# Mutating a helical minibinder against a RusA family endonuclease

A tryptophan on one helix is the most distinctive residue of this site, which also takes in neighbouring strands and loops. The target is a RusA family crossover junction endodeoxyribonuclease from Bacillota, and the binder was an 82-residue minibinder. All structures and binding outcomes here came from computation rather than experiment.

Target sequence: MIKFTIPFRLPSLNEYINKINRNRHAGNRFKQETEDQIIWILKGLKQRIQRPVNIKITWYEQTKRRDKDNVMSAKKFIFDALQKSGILPNDNNKYINSITEEIVYRQGDKVEVEIWEV

Starting binder: QRERRIERRLEEMESMIQDFNQRLFNVEDDERYLKYLKILSEFLKMAAKLERREKEGDDEEELIEDIDKFMKEASKFLREEQ

Predicted complex (target, then binder):
Amino acid sequence: MIKFTIPFRLPSLNEYINKINRNRHAGNRFKQETEDQIIWILKGLKQRIQRPVNIKITWYEQTKRRDKDNVMSAKKFIFDALQKSGILPNDNNKYINSITEEIVYRQGDKVEVEIWEV
Amino acid sequence: QRERRIERRLEEMESMIQDFNQRLFNVEDDERYLKYLKILSEFLKMAAKLERREKEGDDEEELIEDIDKFMKEASKFLREEQ
């Protein structure tokens, strides 16, 4: 079982697209910085995904201000970081059996990710 | 020599990051929970920043000093918790 915590709020894809539209260089830097922080968390993981897995993502949000689909759109940064780290192979459909998501409203923005074999 | 100093700091921060990440799964106290989140978040920001400055050849001396101070404070926090 792979389990890790991202101890901050991840930006939505809409936030990223808005930054790119205003300034492509700043937007690219923003994306790289977001993924680099996740990659740093992943450096401590020794496991590699070699068989189909189920993934659960729990989004901890302090308020109900963001639409749920905007919150959950940030999983793209998580999957990109998992692939760049070599934990998740690039053939997504072969290795990801299911993705389950939940939003919990609580102080302390974070994202919890749990990955286990089918 | 410079690479060795930076590499050592990155390794030390990686160890602290893993320690705090694990602690988050077992903490029940809300105050500790929020403190662990803050400490872990700061370590991640500093580690990513140091690694980027190393790759770009930028001066890291002030950042290394900030990291050393922060690691000392985090270690003290953990010690006093026990």

The binder's first two helices met the target. Each mutant was made from, and compared with, the reference: the best design so far. Mutations always refer to the binder.

## 1. F25W

F25, in binder helix 1, rested on target strand residues K3 and F4. With F25W, the binder was predicted to bind about as tightly, and the reference stood. The tryptophan touched only target K3, and binder N21 lost its hydrogen bond to the target T5 backbone. New contacts from helix 2 may have compensated.

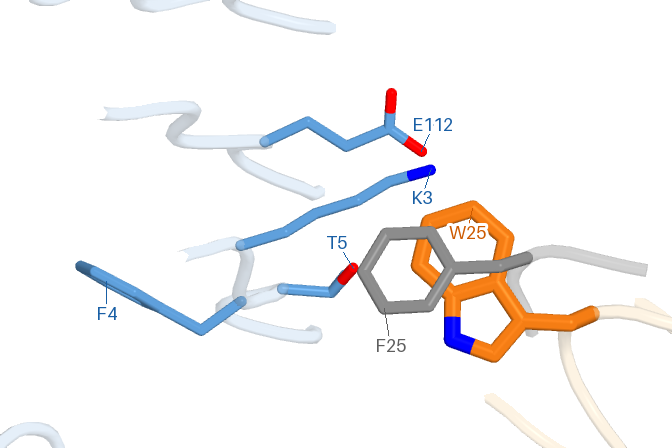
F25W beside target K3, F4, T5 and E112, with the old side chain gray, the new one orange and target residues blue. In every panel, a dashed line is a polar contact in that particular model; only those that persist from model to model count as bonds in the text.

## 2. E14D, N21D, L37W

Binder E14 lay against target W40, N21 hydrogen-bonded to the target T5 backbone, and L37 contacted target P7, G108 and K110. Once these were mutated, binding was expected to fall sharply. No reliable complex emerged. Tryptophan may have crowded the target loops, or aspartate, which cannot donate a hydrogen bond, may have suited the strand poorly.

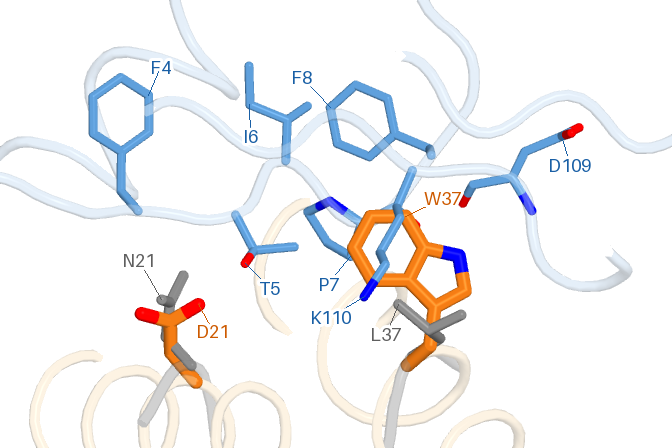
L37W and N21D, laid onto the earlier design's pose, near target F4, T5, P7 and K110.

## 3. L10K, E14D, A47M

Binder L10, E14 and A47 all touched target W40. By the model's reckoning, this mutant was a weaker binder than the reference. Its placement was uncertain, and changing the indole's neighbours together left the cause unresolved.

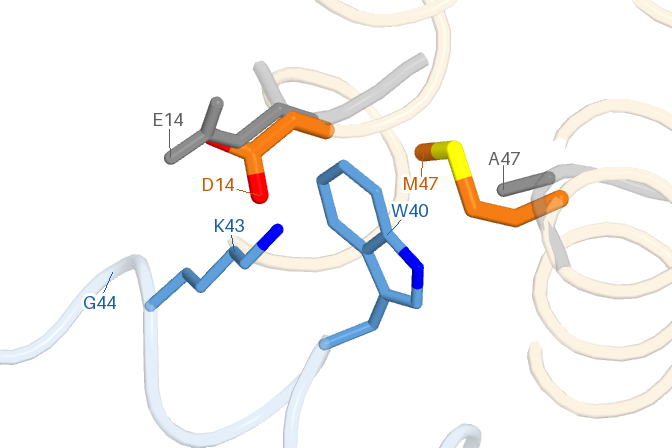
E14D and A47M near target W40, K43 and G44.

## 4. A47D

A47, in binder helix 2, set its methyl group against target W40. Carrying A47D, the binder was predicted to bind far less readily. It could not be placed reliably. A carboxylate pressed against an indole would give up water with little in return, a likely reason for the loss.

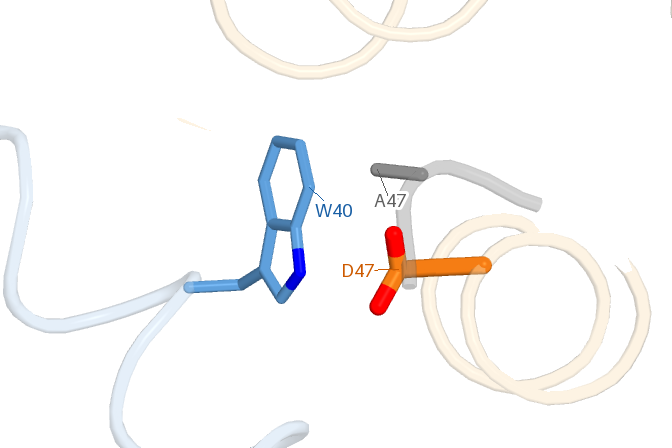
A47D beside target W40.

## 5. F25D, L44W

Binder F25 covered target K3 and F4, while L44 sat among target P7, W40 and I41. The predicted effect of the pair was to weaken binding greatly. No dependable binding geometry was found. Loss of the aromatic ring, crowding at position 44, or both could have been responsible.

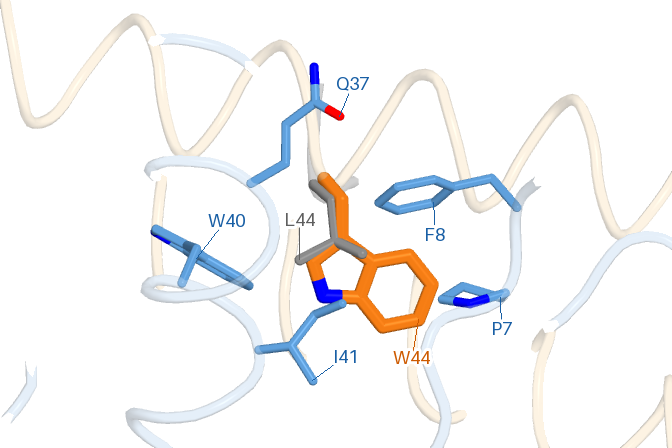
L44W among target P7, F8, Q37, W40 and I41.

## 6. F25W, Y33E, E51Q

Binder F25 touched target K3 and F4, and Y33 leaned on target R106 and K110. E51 hydrogen-bonded to target W40 and formed a salt bridge with target K43. With these mutations, the binder appeared in the model to bind far more tightly, and it became the reference.

Binder E33 formed salt bridges with target R106 and K110, while binder D30 lost its bridge to R106. W25 retained the strand contacts, and Q51 kept the bond to W40 but not the bridge to K43. Since F25W alone had been neutral, the new charge pairing was a plausible source of the gain, though it was not isolated.

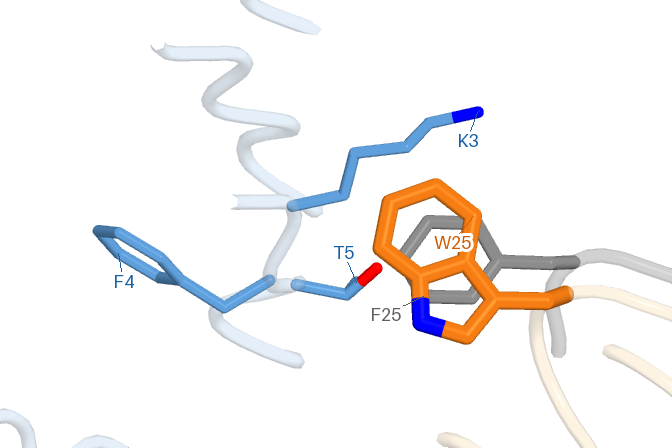
F25W beside target K3, F4 and T5.

## 7. K45I

K45, in binder helix 2, only grazed target Q37. Once it was replaced, binding was expected to stay about level, so the reference stood. Isoleucine was equally peripheral, and new hydrogen bonds elsewhere, to target T5 and the P7 backbone, brought no clear benefit.

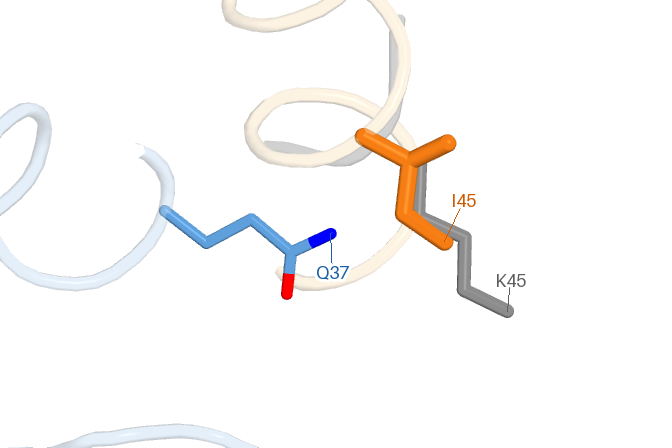
K45I near target Q37.

## 8. E33Y, R52K

Binder E33 bridged target R106 and K110, and binder R52 paired with the target's own E33. By the model's reckoning, this mutant was a far weaker binder. No trustworthy complex was obtained. Restoring tyrosine removed the acid facing the basic pair, which probably mattered, although R52K may have contributed.

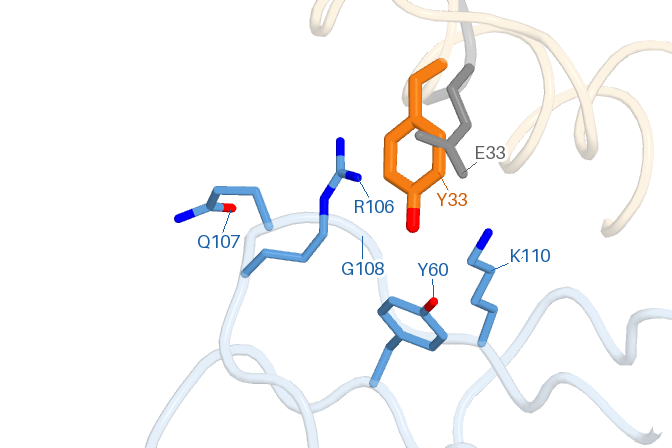
E33Y near target Y60, R106, Q107 and K110.

## 9. E14Y, W25F, L44I

Binder E14 touched target W40 and K43, and W25 touched target K3 and F4. L44 nestled among target P7, F8, Q37, W40 and I41. Carrying these mutations, the binder was predicted to bind less readily. Y14 gained a hydrogen bond to the target G44 backbone, but F25 made no stable contact and I44 no longer reached W40. Those losses may have outweighed the gain.

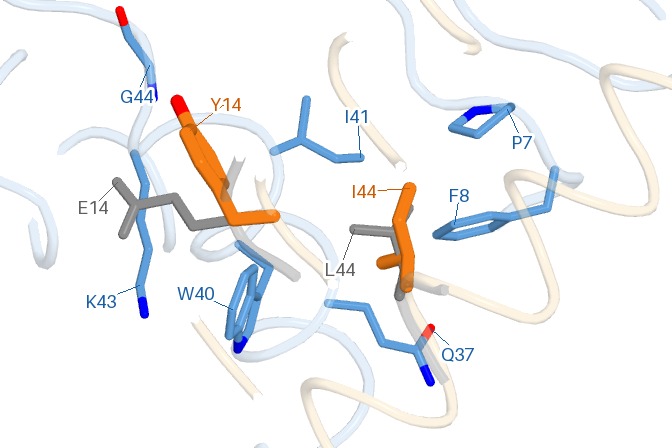
L44I and E14Y near target P7, Q37, W40, I41, K43 and G44.

## 10. E14H, I17V, R52F

Binder E14 lay against target W40 and K43, I17 brushed W40, and R52 paired with target E33. The predicted effect was to weaken binding greatly. H14 bonded to the target G44 backbone, and V17 stayed marginal. F52 lay against target Q32, E33 and D36, a polar patch that probably suited a hydrophobic ring less than it had suited arginine.

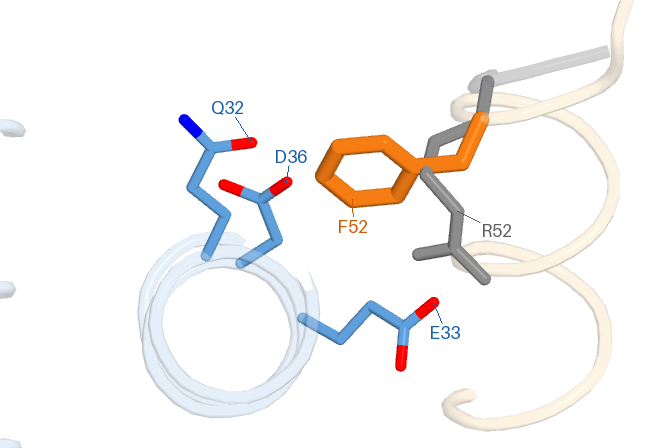
R52F beside target Q32, E33 and D36.

## 11. D30K

D30, in binder helix 2, had no persistent target contact in the reference. With D30K, the binder appeared in the model to bind more tightly, and it became the new reference. The lysine lay near target R106, a like charge, so the contacts did not explain the improvement.

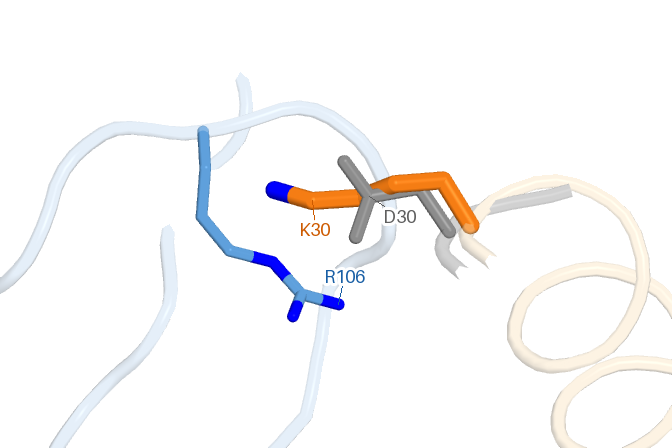
D30K near target R106.

## 12. L37F, L40F, R52L

Binder L37 and L40 both touched target P7, with L37 also reaching target G108 and K110. R52 paired with target E33. Once these were mutated, binding was expected to drop steeply. F37 lost G108, L52 could form no salt bridge, and helix 1 lost contacts with target F4, T5 and E112. The larger rings may have shifted the binder.

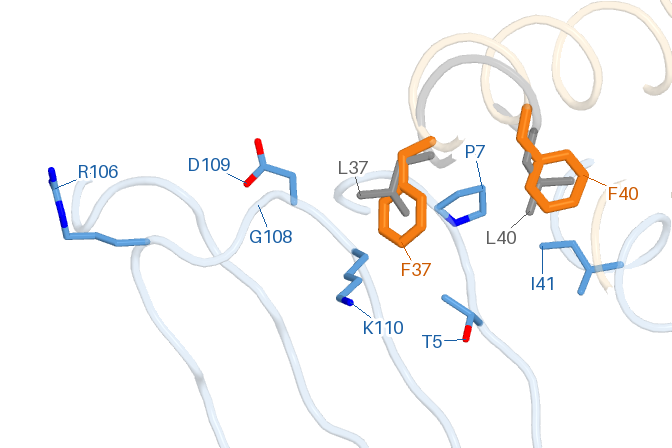
L37F and L40F near target T5, P7, I41, G108 and K110.

## 13. E14K, L37W, Q51I

Binder E14 touched target W40 and K43, L37 met target P7, G108 and K110, and Q51 hydrogen-bonded to W40. By the model's reckoning, this mutant was a far weaker binder. Its position on the target was unresolved. Bulk at position 37 was again suspect, as were a positive charge near K43 and the loss of a polar partner for W40.

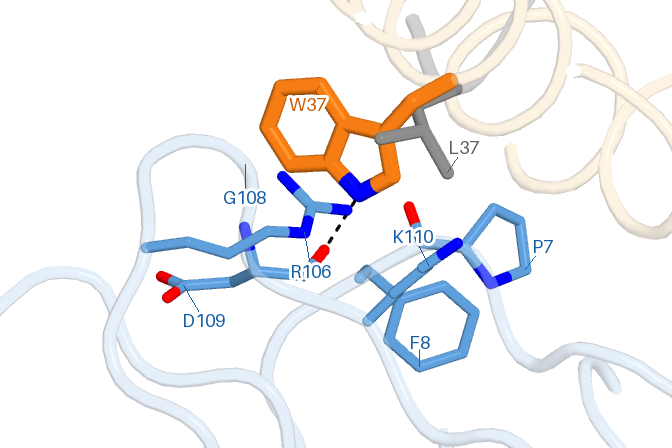
L37W near target P7, F8, R106, G108 and K110.

## 14. L34H

L34, in binder helix 2, rested against target loop residue Q107. Carrying L34H, the binder was predicted to bind less readily. The histidine made no lasting contact. Binder E33 also lost its bridge to target R106 and approached the acidic target E112, while L37 left target G108. The leucine had probably held this stretch in register with the loop.

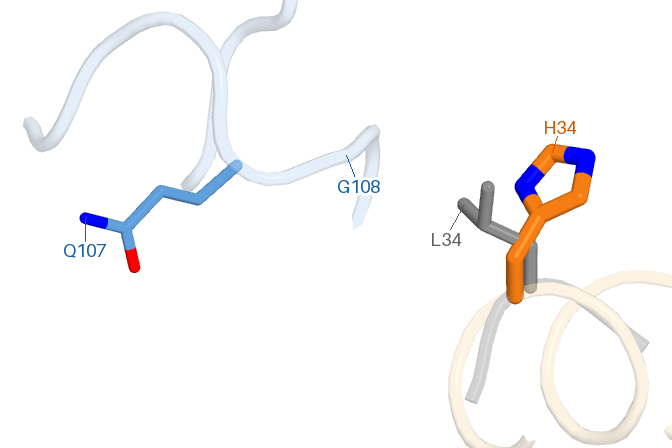
L34H near target Q107 and G108.

## 15. E33L, L40Q, K45H

Binder E33 bridged target R106 and K110, L40 touched target P7, and K45 skimmed target Q37. The predicted effect was to weaken binding greatly. Q40 and H45 kept similar contacts, but L33 only brushed target Q107 and K110, and its neighbours lost contacts with Q107 and G108. The missing salt bridges were the likeliest cause.

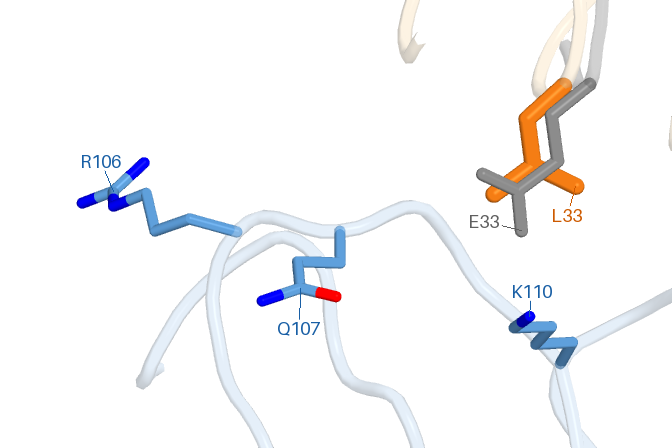
E33L near target R106, Q107 and K110.

## 16. E33Q, L34K, R52P

Binder E33 paired with target R106 and K110, L34 touched target Q107, and R52 paired with target E33. With these mutations, the binder appeared in the model to bind far less tightly. Q33, similar in shape to glutamate but uncharged, scarcely reached K110, and neither K34 nor P52 held a contact. Proline may also have distorted helix 2.

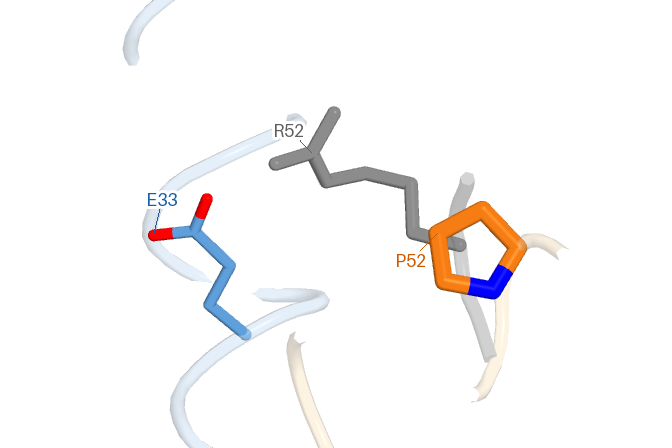
R52P near target E33.

## 17. L10F, E14A

In binder helix 1, L10 touched target W40, and E14 touched target W40 and K43. Once both were mutated, binding was expected to increase, and this mutant became the reference. F10 and A14 kept the same partners, and binder N21 gained contact with target F4. An aromatic ring and a small nonpolar residue may have fitted the indole better, but neither was tested alone.

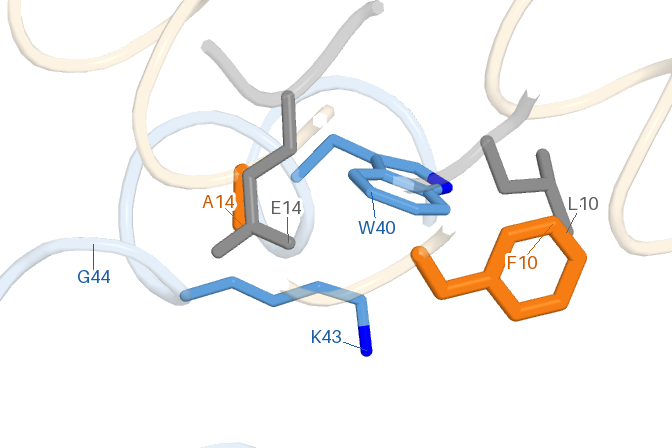
E14A and L10F near target W40, K43 and G44.

## The resulting design

Mutant 17 was the best overall, carrying L10F, E14A, F25W, D30K, Y33E and E51Q. It was predicted to bind far better than the starting design, with a confidently modelled interface.

Final binder: QRERRIERRFEEMASMIQDFNQRLWNVEDKERELKYLKILSEFLKMAAKLQRREKEGDDEEELIEDIDKFMKEASKFLREEQ

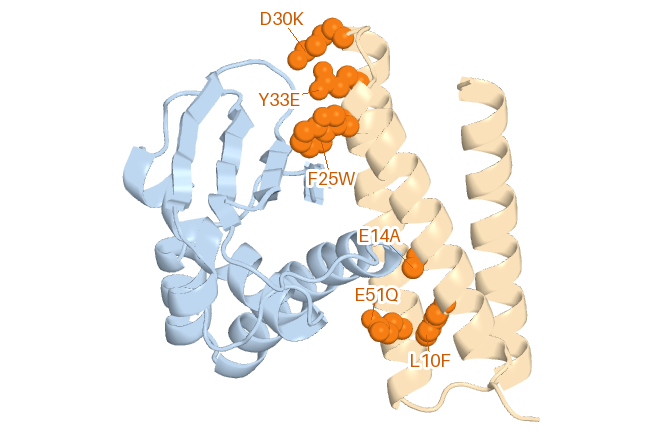
The final complex, with the target pale blue, the binder pale orange and side chains that differ from the start as orange spheres.

## What the target wants from a binder

Around target W40, the predictions favored a mostly nonpolar surround: binder F10, M13, A14, I17, L44 and A47, with Q51 supplying a hydrogen bond. They strongly disfavored aspartate at position 47.

At target R106 and K110, they favored glutamate at binder position 33, with leucine at 34 against target Q107 and leucines at 37 and 40 against target P7. Histidine at 34 was disfavored on its own. Mutants that removed the acid or placed aromatics at 37 fared much worse, though always alongside other mutations. Lysine was preferred to aspartate at 30, and in the final model it hydrogen-bonded to the target Q107 backbone.

Along the target's K3 to T5 strand, the favored designs kept an aromatic residue at binder position 25 and N21 bonded to the T5 backbone. Position 45 tolerated isoleucine. Arginine at 52 was the safer choice: it made no steady contact in the final model, but every mutant that replaced it, always in combination, was predicted to bind far more weakly.